Designing a minibinder against nucleoid-associated protein Oweho_1499 from Flavobacteriales

Target sequence: MGDMMGQLKDAQQKMEETKERLKSITMVEESNNGKIKVTISAAREIKDIHIDESLLQDTEELSDNLVLTLNKAMEKANNVNESEMQGAAAGMMNMPGMGNLFGK

Starting binder sequence: SSAELKEKIMEVMRKIARKFEELEKLIEELEEEEDEEDKEEIREEIEEVRNEIIKLFVELFKLLEELDEEEN

This is the structural model for those sequences.
């Protein structure tokens, strides 16, 4: 087992790497046969909203459907974020002096 | 505060260290056990401890992010 301060430094580095990875993972949630497309990252940042011009005729219906699409996109982003965080945490177990007990 | 976050971080780090010690002991018990049914019980305990360590690392990452935001 390595010293605790070195292990903390490794955790900080892994956390930073994971933050950058989350920003690079993007998802598209679609509705209205692809006429509404929301692009979001696993870091929970909405990158783009595309709305087909044909939907502008009924702004109340557009607004309702957009809210649903945005919430669904956020749910996907949250699920991926949690999965990536857990994967990064599992990766810490393979680091020397902290979690490499099985793969010596 | 930043001081409180640092203390929580160190507490989580200590919990992780204790869980790795627990894991090491379970691995030794598994290697010494000859009864297959008893081995399977030890494997289940190992998996539980591994999952607990993973949860502690996730908590650590969240605390480190909070500290970074507070100091920047």
């Amino acid at each position: 087992m390595g010293d605790m301060m070195g292990q903390l430094k490794d955790a900080q580095q892994k956390m930073e790497e994971t933050k950058e990875r989350l920003k690079s993972i993007t998802m598209v949630e679609e509705s209205n046969n692809g006429k509404i497309k929301v692009t979001i990252s696993a870091a929970r940042e909405i990158k783009d909203i595309h709305i087909d011009e044909s939907l502008l005729q009924d702004t109340e219906e557009l607004s309702d459907n957009l809210v649903l699409t945005l919430n669904k996109a956020m749910e996907k982003a949250n699920n991926v974020n949690e999965s990536e965080m857990q994967g990064a945490a599992a990766g810490m177990m393979n680091m020397p002096g902290m979690g490499n007990l099985f793969g010596k | 505060s930043s001081a409180e976050l640092k203390e929580k971080i160190m507490e989580v780090m200590r919990k992780i260290a204790r869980k790795f010690e627990e894991l090491e002991k379970l691995i030794e018990e598994l290697e010494e056990e000859e009864d297959e049914e008893d081995k399977e019980e030890i494997r289940e305990e190992i998996e539980e401890v591994r999952n607990e360590i993973i949860k502690l690392f996730v908590e650590l990452f969240k605390l480190l992010e909070e500290l970074d935001e507070e100091e920047n």

All structures and binding effects described here are computed by a model rather than measured.

1. Q: If the binder carried valine in place of Phe20 and glutamine in place of Phe61, would its predicted binding get stronger? A: No, it would weaken greatly, so the starting design remains the parent sequence. In that design, Phe20 on the binder's first helix lies against the target's Met93, Met98 and Gly99. Phe61, on the second helix, nestles among target Ala11, Lys14, Met15, Met85, Ala88, Ala89 and Met92. The model cannot place the variant reliably, so its contacts are unknown. Losing both large rings plausibly removes too much nonpolar surface, though the effect of each cannot be separated.

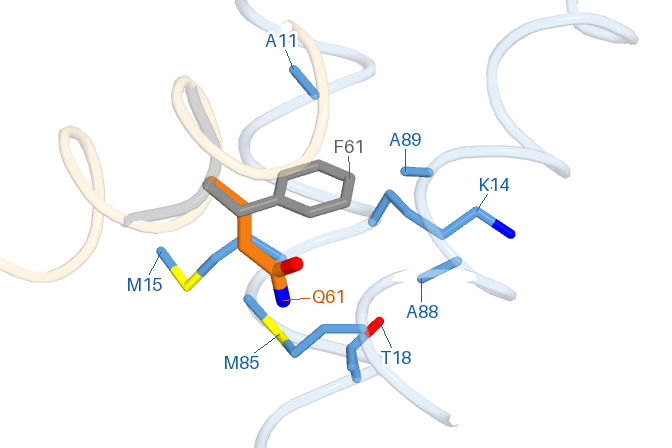
Glutamine in place of binder Phe61, with the variant laid onto the parent's pose near target Ala11, Lys14, Met15, Thr18, Met85, Ala88 and Ala89; the old side chain is gray, the new one orange and the target's residues blue. In every panel, a dashed line is a polar contact in that particular model; some don't hold up in repeat predictions, and the text doesn't count them.

2. Q: Briefly: lysine in place of Phe20, threonine in place of Ile53, and predicted binding? A: The pair improves it, and this variant becomes the parent sequence. Lys20 gives up the ring's contacts and only grazes the target's Gln7 and Leu101. Thr53, on the second helix, meets target Met93 just as isoleucine did, while binder Ile27 newly reaches target Leu101. Phe20 is evidently dispensable here. The target's flexible-looking tail may settle better without it, but the contacts do not show which substitution helps.

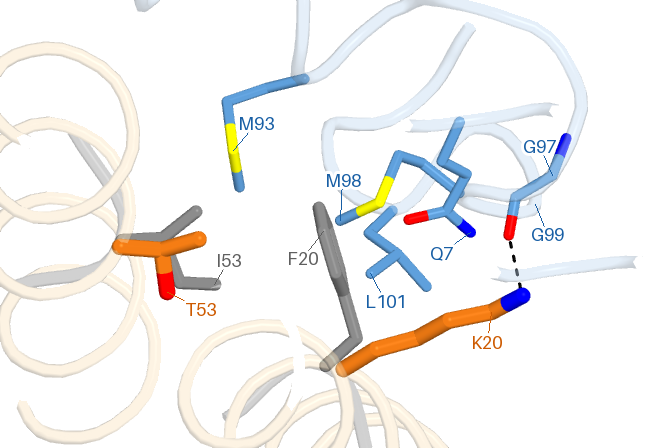
Lysine in place of binder Phe20 and threonine in place of Ile53, with target Gln7, Met93, Gly97, Met98, Gly99 and Leu101.

3. Q: Would glutamine in place of both Arg50 and Phe61 likely compromise the binder's hold on the target? A: Yes, severely in the prediction, and the parent sequence stays. On the second helix, Arg50 rests against the target's Phe102; Gln50 instead hydrogen-bonds to the backbone of target Gly97 and touches Met98 and Leu101. Gln61 retains target Met85 and adds Gln86, but loses the rest of the ring's pocket. The binder shifts, and its Ile27, Thr53 and Ile54 lose their partners, although its first helix finds some new ones. Both variants with Gln61 fare badly, suggesting that a polar amide cannot fill this largely nonpolar site, though each carries another substitution.

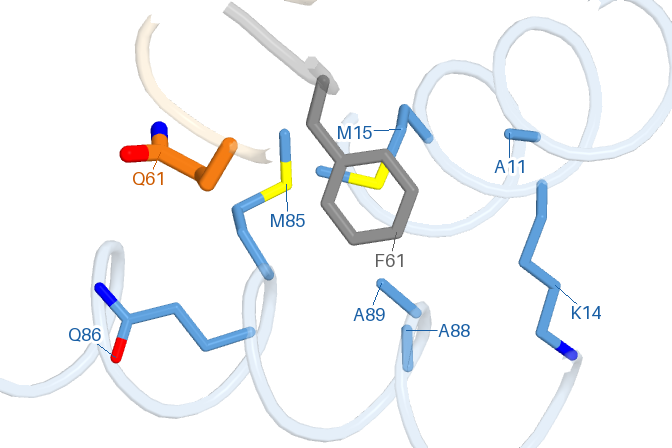
Glutamine in place of binder Phe61, with target Ala11, Lys14, Met15, Met85, Gln86, Ala88 and Ala89.

4. Q: If the binder carried valine in place of Ile54 and methionine in place of Leu64, would it be expected to bind more strongly? A: No, it would weaken instead, so neither is kept. Both positions lie on the second helix. The smaller Val54 trades the target's Ala90 for Ala89 and Met93. Met64 preserves leucine's contacts with target Leu8, Ala11 and Gln12 and extends to Met15. Elsewhere, binder Phe57 gains target Met98, while binder Leu60 loses target Ala11. The fit may be less snug, but these exchanges do not clearly explain the decline.

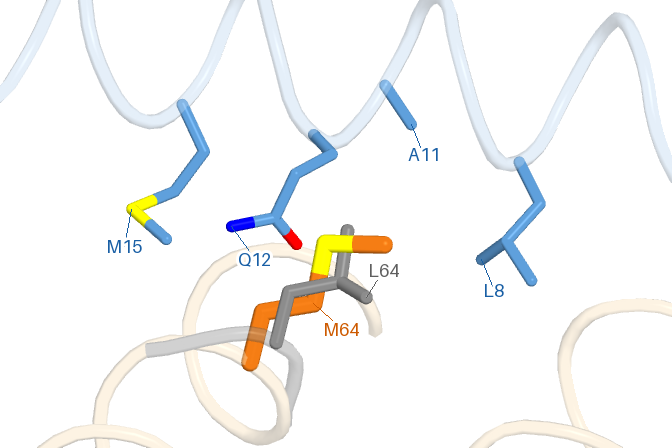
Methionine in place of binder Leu64, with target Leu8, Ala11, Gln12 and Met15.

5. Q: Briefly: arginine in place of Met13, leucine in place of Ile16, and computed binding? A: They impair it greatly, and the parent sequence is unchanged. On the first helix, Met13 fits against the target's Met4, Gln7 and Leu8, whereas Ile16 merely brushes Gln7. No dependable arrangement emerges for the variant. Arginine may be a poor match because it brings a charge to a mostly greasy patch, but a contribution from Leu16 cannot be excluded.

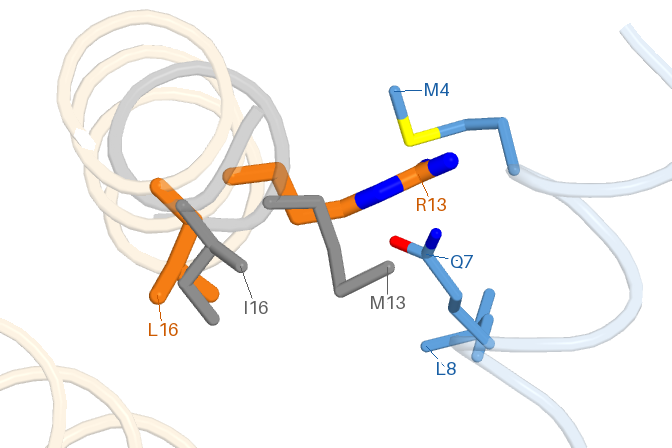
Arginine in place of binder Met13 and leucine in place of Ile16, with target Met4, Gln7 and Leu8.

6. Q: Would phenylalanine in place of Leu30 and methionine in place of Glu47 likely compromise the hold? A: Unlikely; the hold is predicted to tighten, and this variant becomes the parent sequence. Neither original residue has a lasting contact with the target. Now Phe30, on the first helix, meets the target's Leu101, and Met47, on the second, meets its Phe102. Binder Ile27 moves from Leu101 to target Gly97 and Met98, and binder Lys20 forms a hydrogen bond with target Gln7, although binder Phe61 loses target Met92. The likely benefit is a nonpolar cradle for the target's hydrophobic tail, with the credit belonging to the pair.

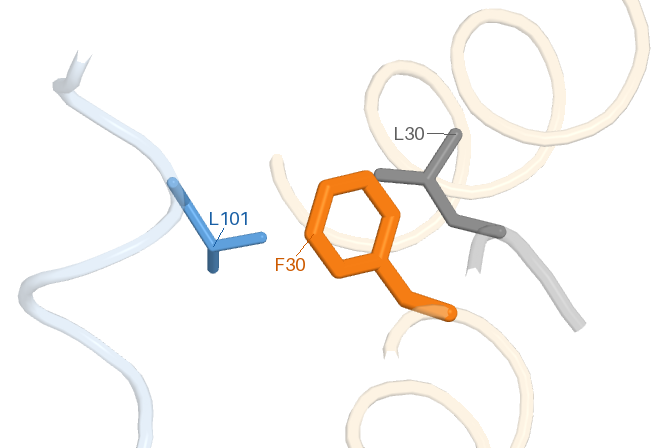
Phenylalanine in place of binder Leu30, with target Leu101.

7. Q: If the binder carried asparagine in place of Glu31 and aspartate in place of Glu65, would modelled binding get stronger? A: No, it would stay about the same, and the parent sequence stands. Glu31, on the first helix, skims the target's Gly97 and Asn100, and Asn31 makes no persistent contact. On the second helix, Asp65 turns glutamate's faint contacts with target Met15 and Lys19 into firmer ones, including a salt bridge to Lys19. Binder Leu23 also gains target Met98. A charge pair at the edge of an interface competes with water, which may explain the lack of benefit.

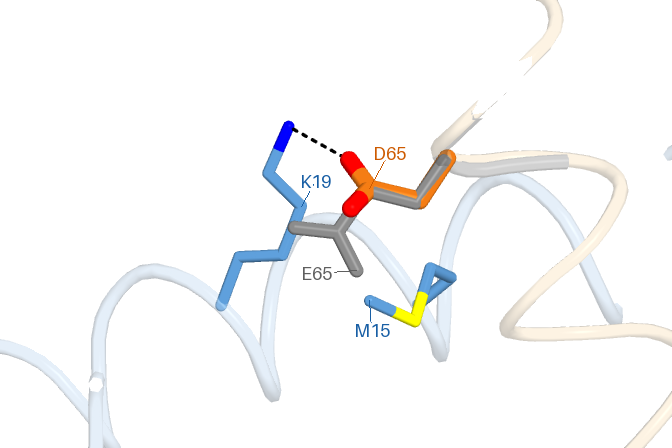
Aspartate in place of binder Glu65, with target Met15 and Lys19.

8. Q: Briefly: methionine in place of Leu64, alanine in place of Glu65, and expected binding? A: No appreciable effect, so neither is carried forward. Met64 again adds the target's Met15 to leucine's partners, Leu8, Ala11 and Gln12. Ala65 loses the faint contact with target Lys19 and just brushes Met15. The charge at binder position 65 therefore seems unimportant. Since Met64 is tolerated here, suspicion for the decline in variant 4 falls more on Val54, although the parent sequence has changed in between.

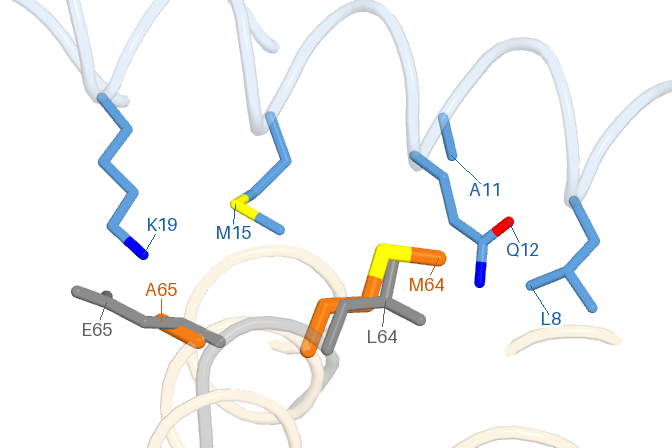
Methionine in place of binder Leu64 and alanine in place of Glu65, with target Leu8, Ala11, Gln12, Met15 and Lys19.

9. Q: Would tryptophan in place of Arg50 and methionine in place of Ile54 likely compromise the hold? A: Yes, the model expects a large loss, and both are dropped. Trp50 keeps arginine's partner, the target's Phe102, and adds Ala90, Met93 and Met98. Met54 touches target Ala89, Ala90 and Met93, as isoleucine does in this parent sequence. Despite other gains, binder Lys20 loses its hydrogen bond to target Gln7, binder Ile27 loses target Gly97, and binder Val58 loses target Gln86. The bulky ring may disturb its neighbours, or position 54 may need isoleucine's exact shape. Touching more of the target need not mean fitting it better.

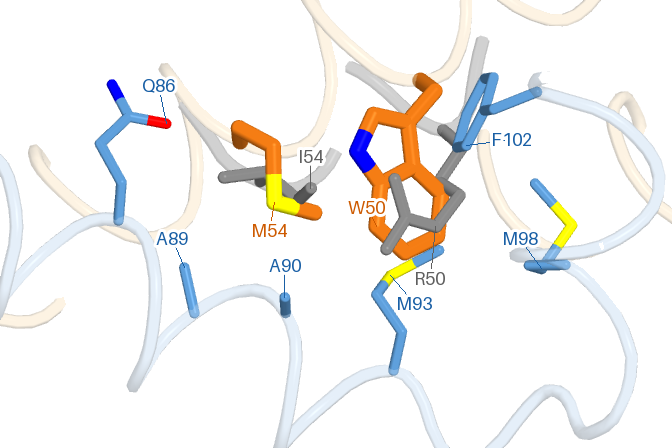
Tryptophan in place of binder Arg50 and methionine in place of Ile54, with target Gln86, Ala89, Ala90, Met93, Met98 and Phe102.

10. Q: If the binder carried aspartate in place of Glu65 and glutamine in place of Asp68, would predicted binding strengthen? A: No, it would hardly change, and the parent sequence is retained. Asp68, late in the second helix, forms a salt bridge with the target's Lys19 but sits near the like-charged Glu16. Neutral Gln68 hydrogen-bonds to both, while Asp65 supplies a salt bridge to Lys19 that Glu65 lacks. The chemistry looks tidier, yet this probably exposed edge seems to contribute little either way.

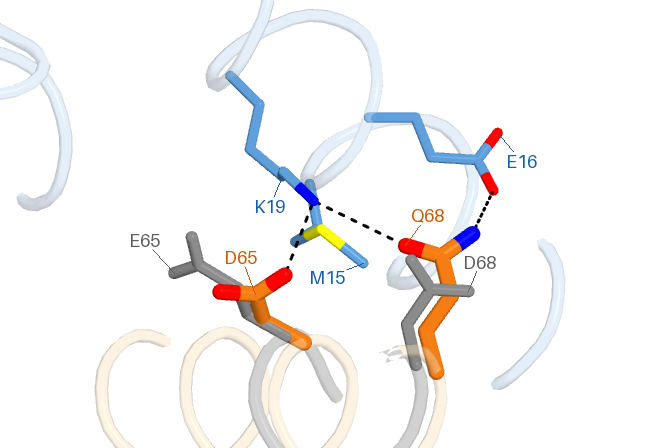
Glutamine in place of binder Asp68 and aspartate in place of Glu65, with target Met15, Glu16 and Lys19.

11. Q: Briefly: methionine in place of Ile9, isoleucine in place of Leu23, and modelled binding? A: It is essentially unchanged, as is the parent sequence. On the first helix, Met9 sits more firmly against the target's Leu8 than isoleucine does, and Ile23 keeps leucine's contact with target Met95. Binder Lys20 gains a hydrogen bond to the backbone of target Met92, and binder Arg50 reaches target Met98. Both substitutions preserve nonpolar character and similar size, which probably explains why they are tolerated.

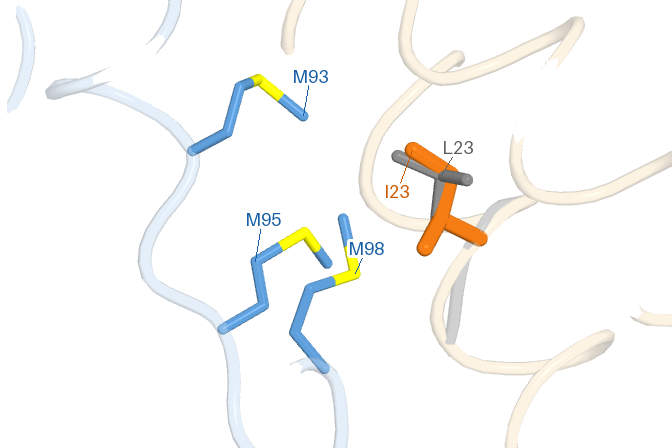
Isoleucine in place of binder Leu23, with target Met93, Met95 and Met98.

12. Q: Would glutamine in place of Ile16 and glutamate in place of Val58 likely compromise the hold? A: Yes, it is predicted to loosen greatly, so the parent sequence stays. Gln16 loses isoleucine's light touch on the target's Gln7, and binder Lys20 loses its hydrogen bond to that residue. Glu58, on the second helix, still lies against target Gln86, as valine does. These modest changes do not fully account for the drop. One possibility is that the charge at position 58 is partly shielded from water with no partner to offset it.

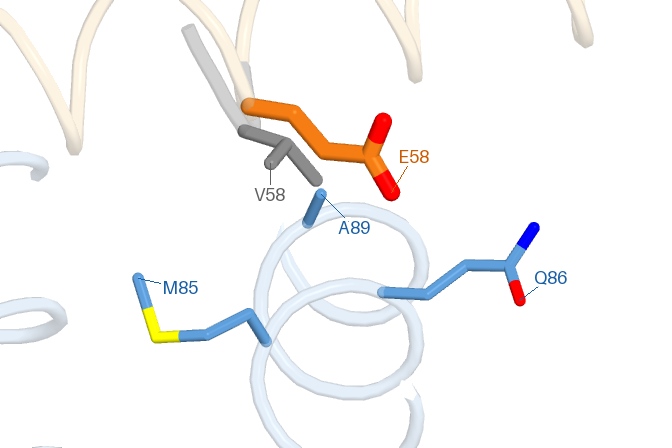
Glutamate in place of binder Val58, with target Met85, Gln86 and Ala89.

13. Q: If the binder carried phenylalanine in place of Met13 and methionine in place of Leu23, would computed binding get stronger? A: No, it would weaken sharply, and neither is kept. Phe13 meets the same target residues as methionine: Met4, Gln7 and Leu8. Met23 keeps target Met95 and adds Met98. However, binder Arg14 loses target Met4, and the hydrogen bond from binder Lys20 to target Gln7 disappears. A rigid ring may nudge this target helix away. Together with variant 5, this suggests that position 13 needs a side chain both flexible and uncharged, though neither variant isolates it.

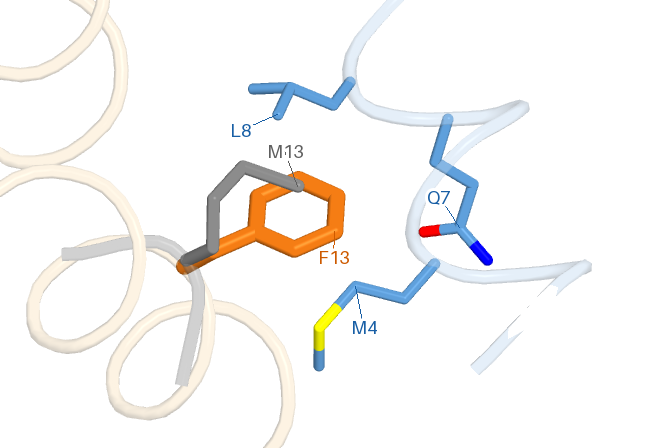
Phenylalanine in place of binder Met13, with target Met4, Gln7 and Leu8.

14. Q: Briefly: glycine in place of Lys20, phenylalanine in place of Leu64, and predicted binding? A: They impair it severely, and the parent sequence remains. Gly20 forfeits lysine's hydrogen bond to the target's Gln7 and its contact with Met95, only grazing target Met1 and Leu101. Phe64 keeps leucine's partners and adds target Met15. The binder sits differently: its Leu23 and Glu24 lose target Met95 and its Ile27 loses target Gly97, though its Phe57 gains target Met98. Glycine tends to destabilize helices, and the larger ring may crowd its site; either could be responsible.

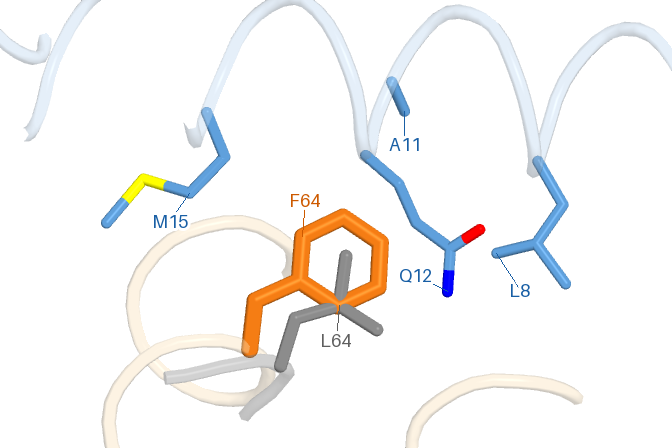
Phenylalanine in place of binder Leu64, with target Leu8, Ala11, Gln12 and Met15.

15. Q: Would valine in place of Ile16 and alanine in place of Asp68 likely compromise the hold? A: Unlikely; the modelled hold stays about the same, so the parent sequence stands. Val16 brushes the target's Gln7 much as isoleucine does. Ala68 gives up both the salt bridge with target Lys19 and the repulsion from Glu16, changes that may offset each other. Binder Ile9 settles against target Leu8, and binder Phe61 regains target Met92. As in variant 10, the charge at position 68 appears dispensable.

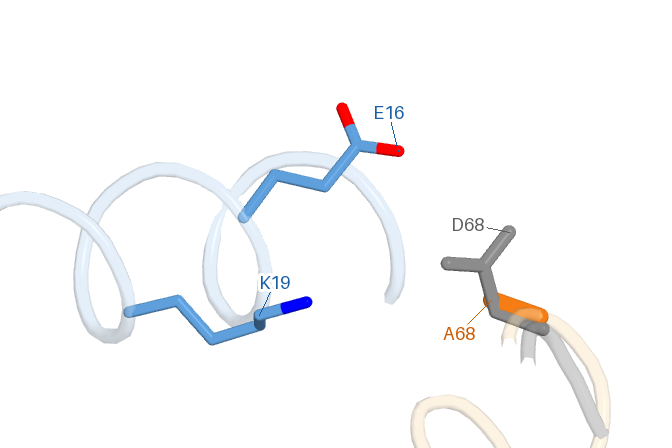
Alanine in place of binder Asp68, with target Glu16 and Lys19.

16. Q: If the binder carried methionine in place of Leu23 and glutamate in place of Leu64, would it be expected to bind more strongly? A: No, it would weaken, and neither is adopted. Met23 keeps the target's Met95 and adds Met93. Glu64 hydrogen-bonds to target Gln12 but abandons Leu8 and Ala11. Binder Lys62 gains a salt bridge with target Glu82, while binder Phe61 loses target Met85 and binder Arg50 trades target Phe102 for Met98. The new polar contacts probably fail to repay the lost nonpolar ones, although Met23, present in variant 13 too, may share the blame.

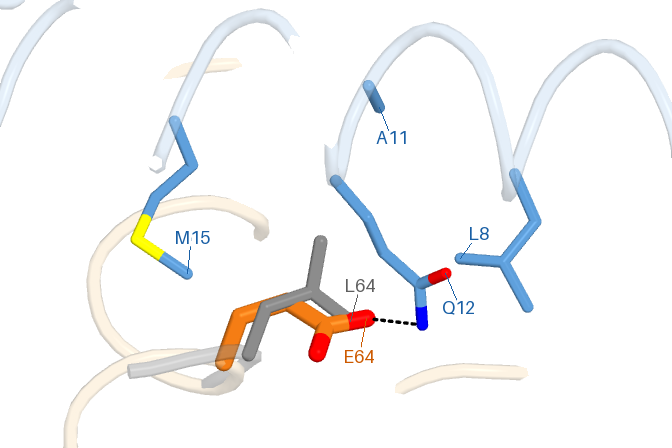
Glutamate in place of binder Leu64, with target Leu8, Ala11, Gln12 and Met15.

The best design overall is variant 6, which carries Lys20, Phe30, Met47 and Thr53. It is predicted to bind far better than the starting design, and the model is confident of its interface.

Final binder sequence: SSAELKEKIMEVMRKIARKKEELEKLIEEFEEEEDEEDKEEIREEIMEVRNETIKLFVELFKLLEELDEEEN

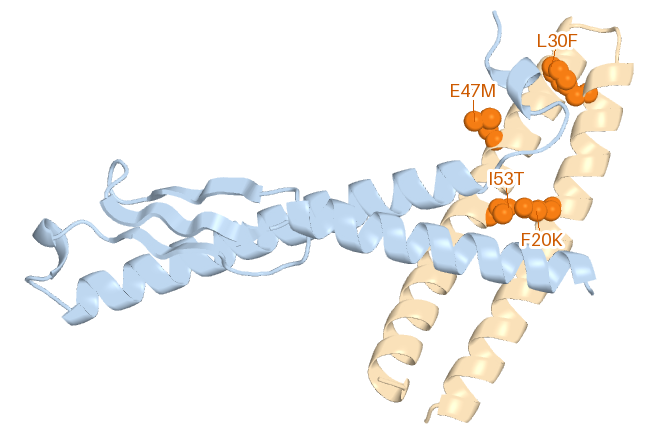
The whole final complex, with the target pale blue, the binder pale orange and the side chains that differ from the start as orange spheres.

What does this target want from a binder? The predictions favor a mostly nonpolar face, though every substitution was tested in a pair, so preferences at single positions are inferences. At the core, they favor aromatic rings at binder positions 57 and 61 and branched nonpolar side chains at 54, 58 and 60, against the target's helical stretches from Ala11 to Met15 and Met85 to Met92. Flexible Met13 and leucine or methionine at 64 suit the patch around target Leu8.

Along the target's tail, the predictions favor leucine or isoleucine at binder position 23 against target Met95, with binder Ile27, Phe30 and Met47 cradling target Met98, Leu101 and Phe102. Binder Arg50 is worth keeping beside Phe102, as are Lys20, which hydrogen-bonds to target Gln7, and Thr53, which meets target Met93.

The predictions disfavor variants with charge at binder positions 13, 58 or 64, glutamine at 61, glycine at 20, or bulky rings at 13, 50 or 64. Adjusting the polar edge at binder positions 31, 65 and 68 brings no predicted gain.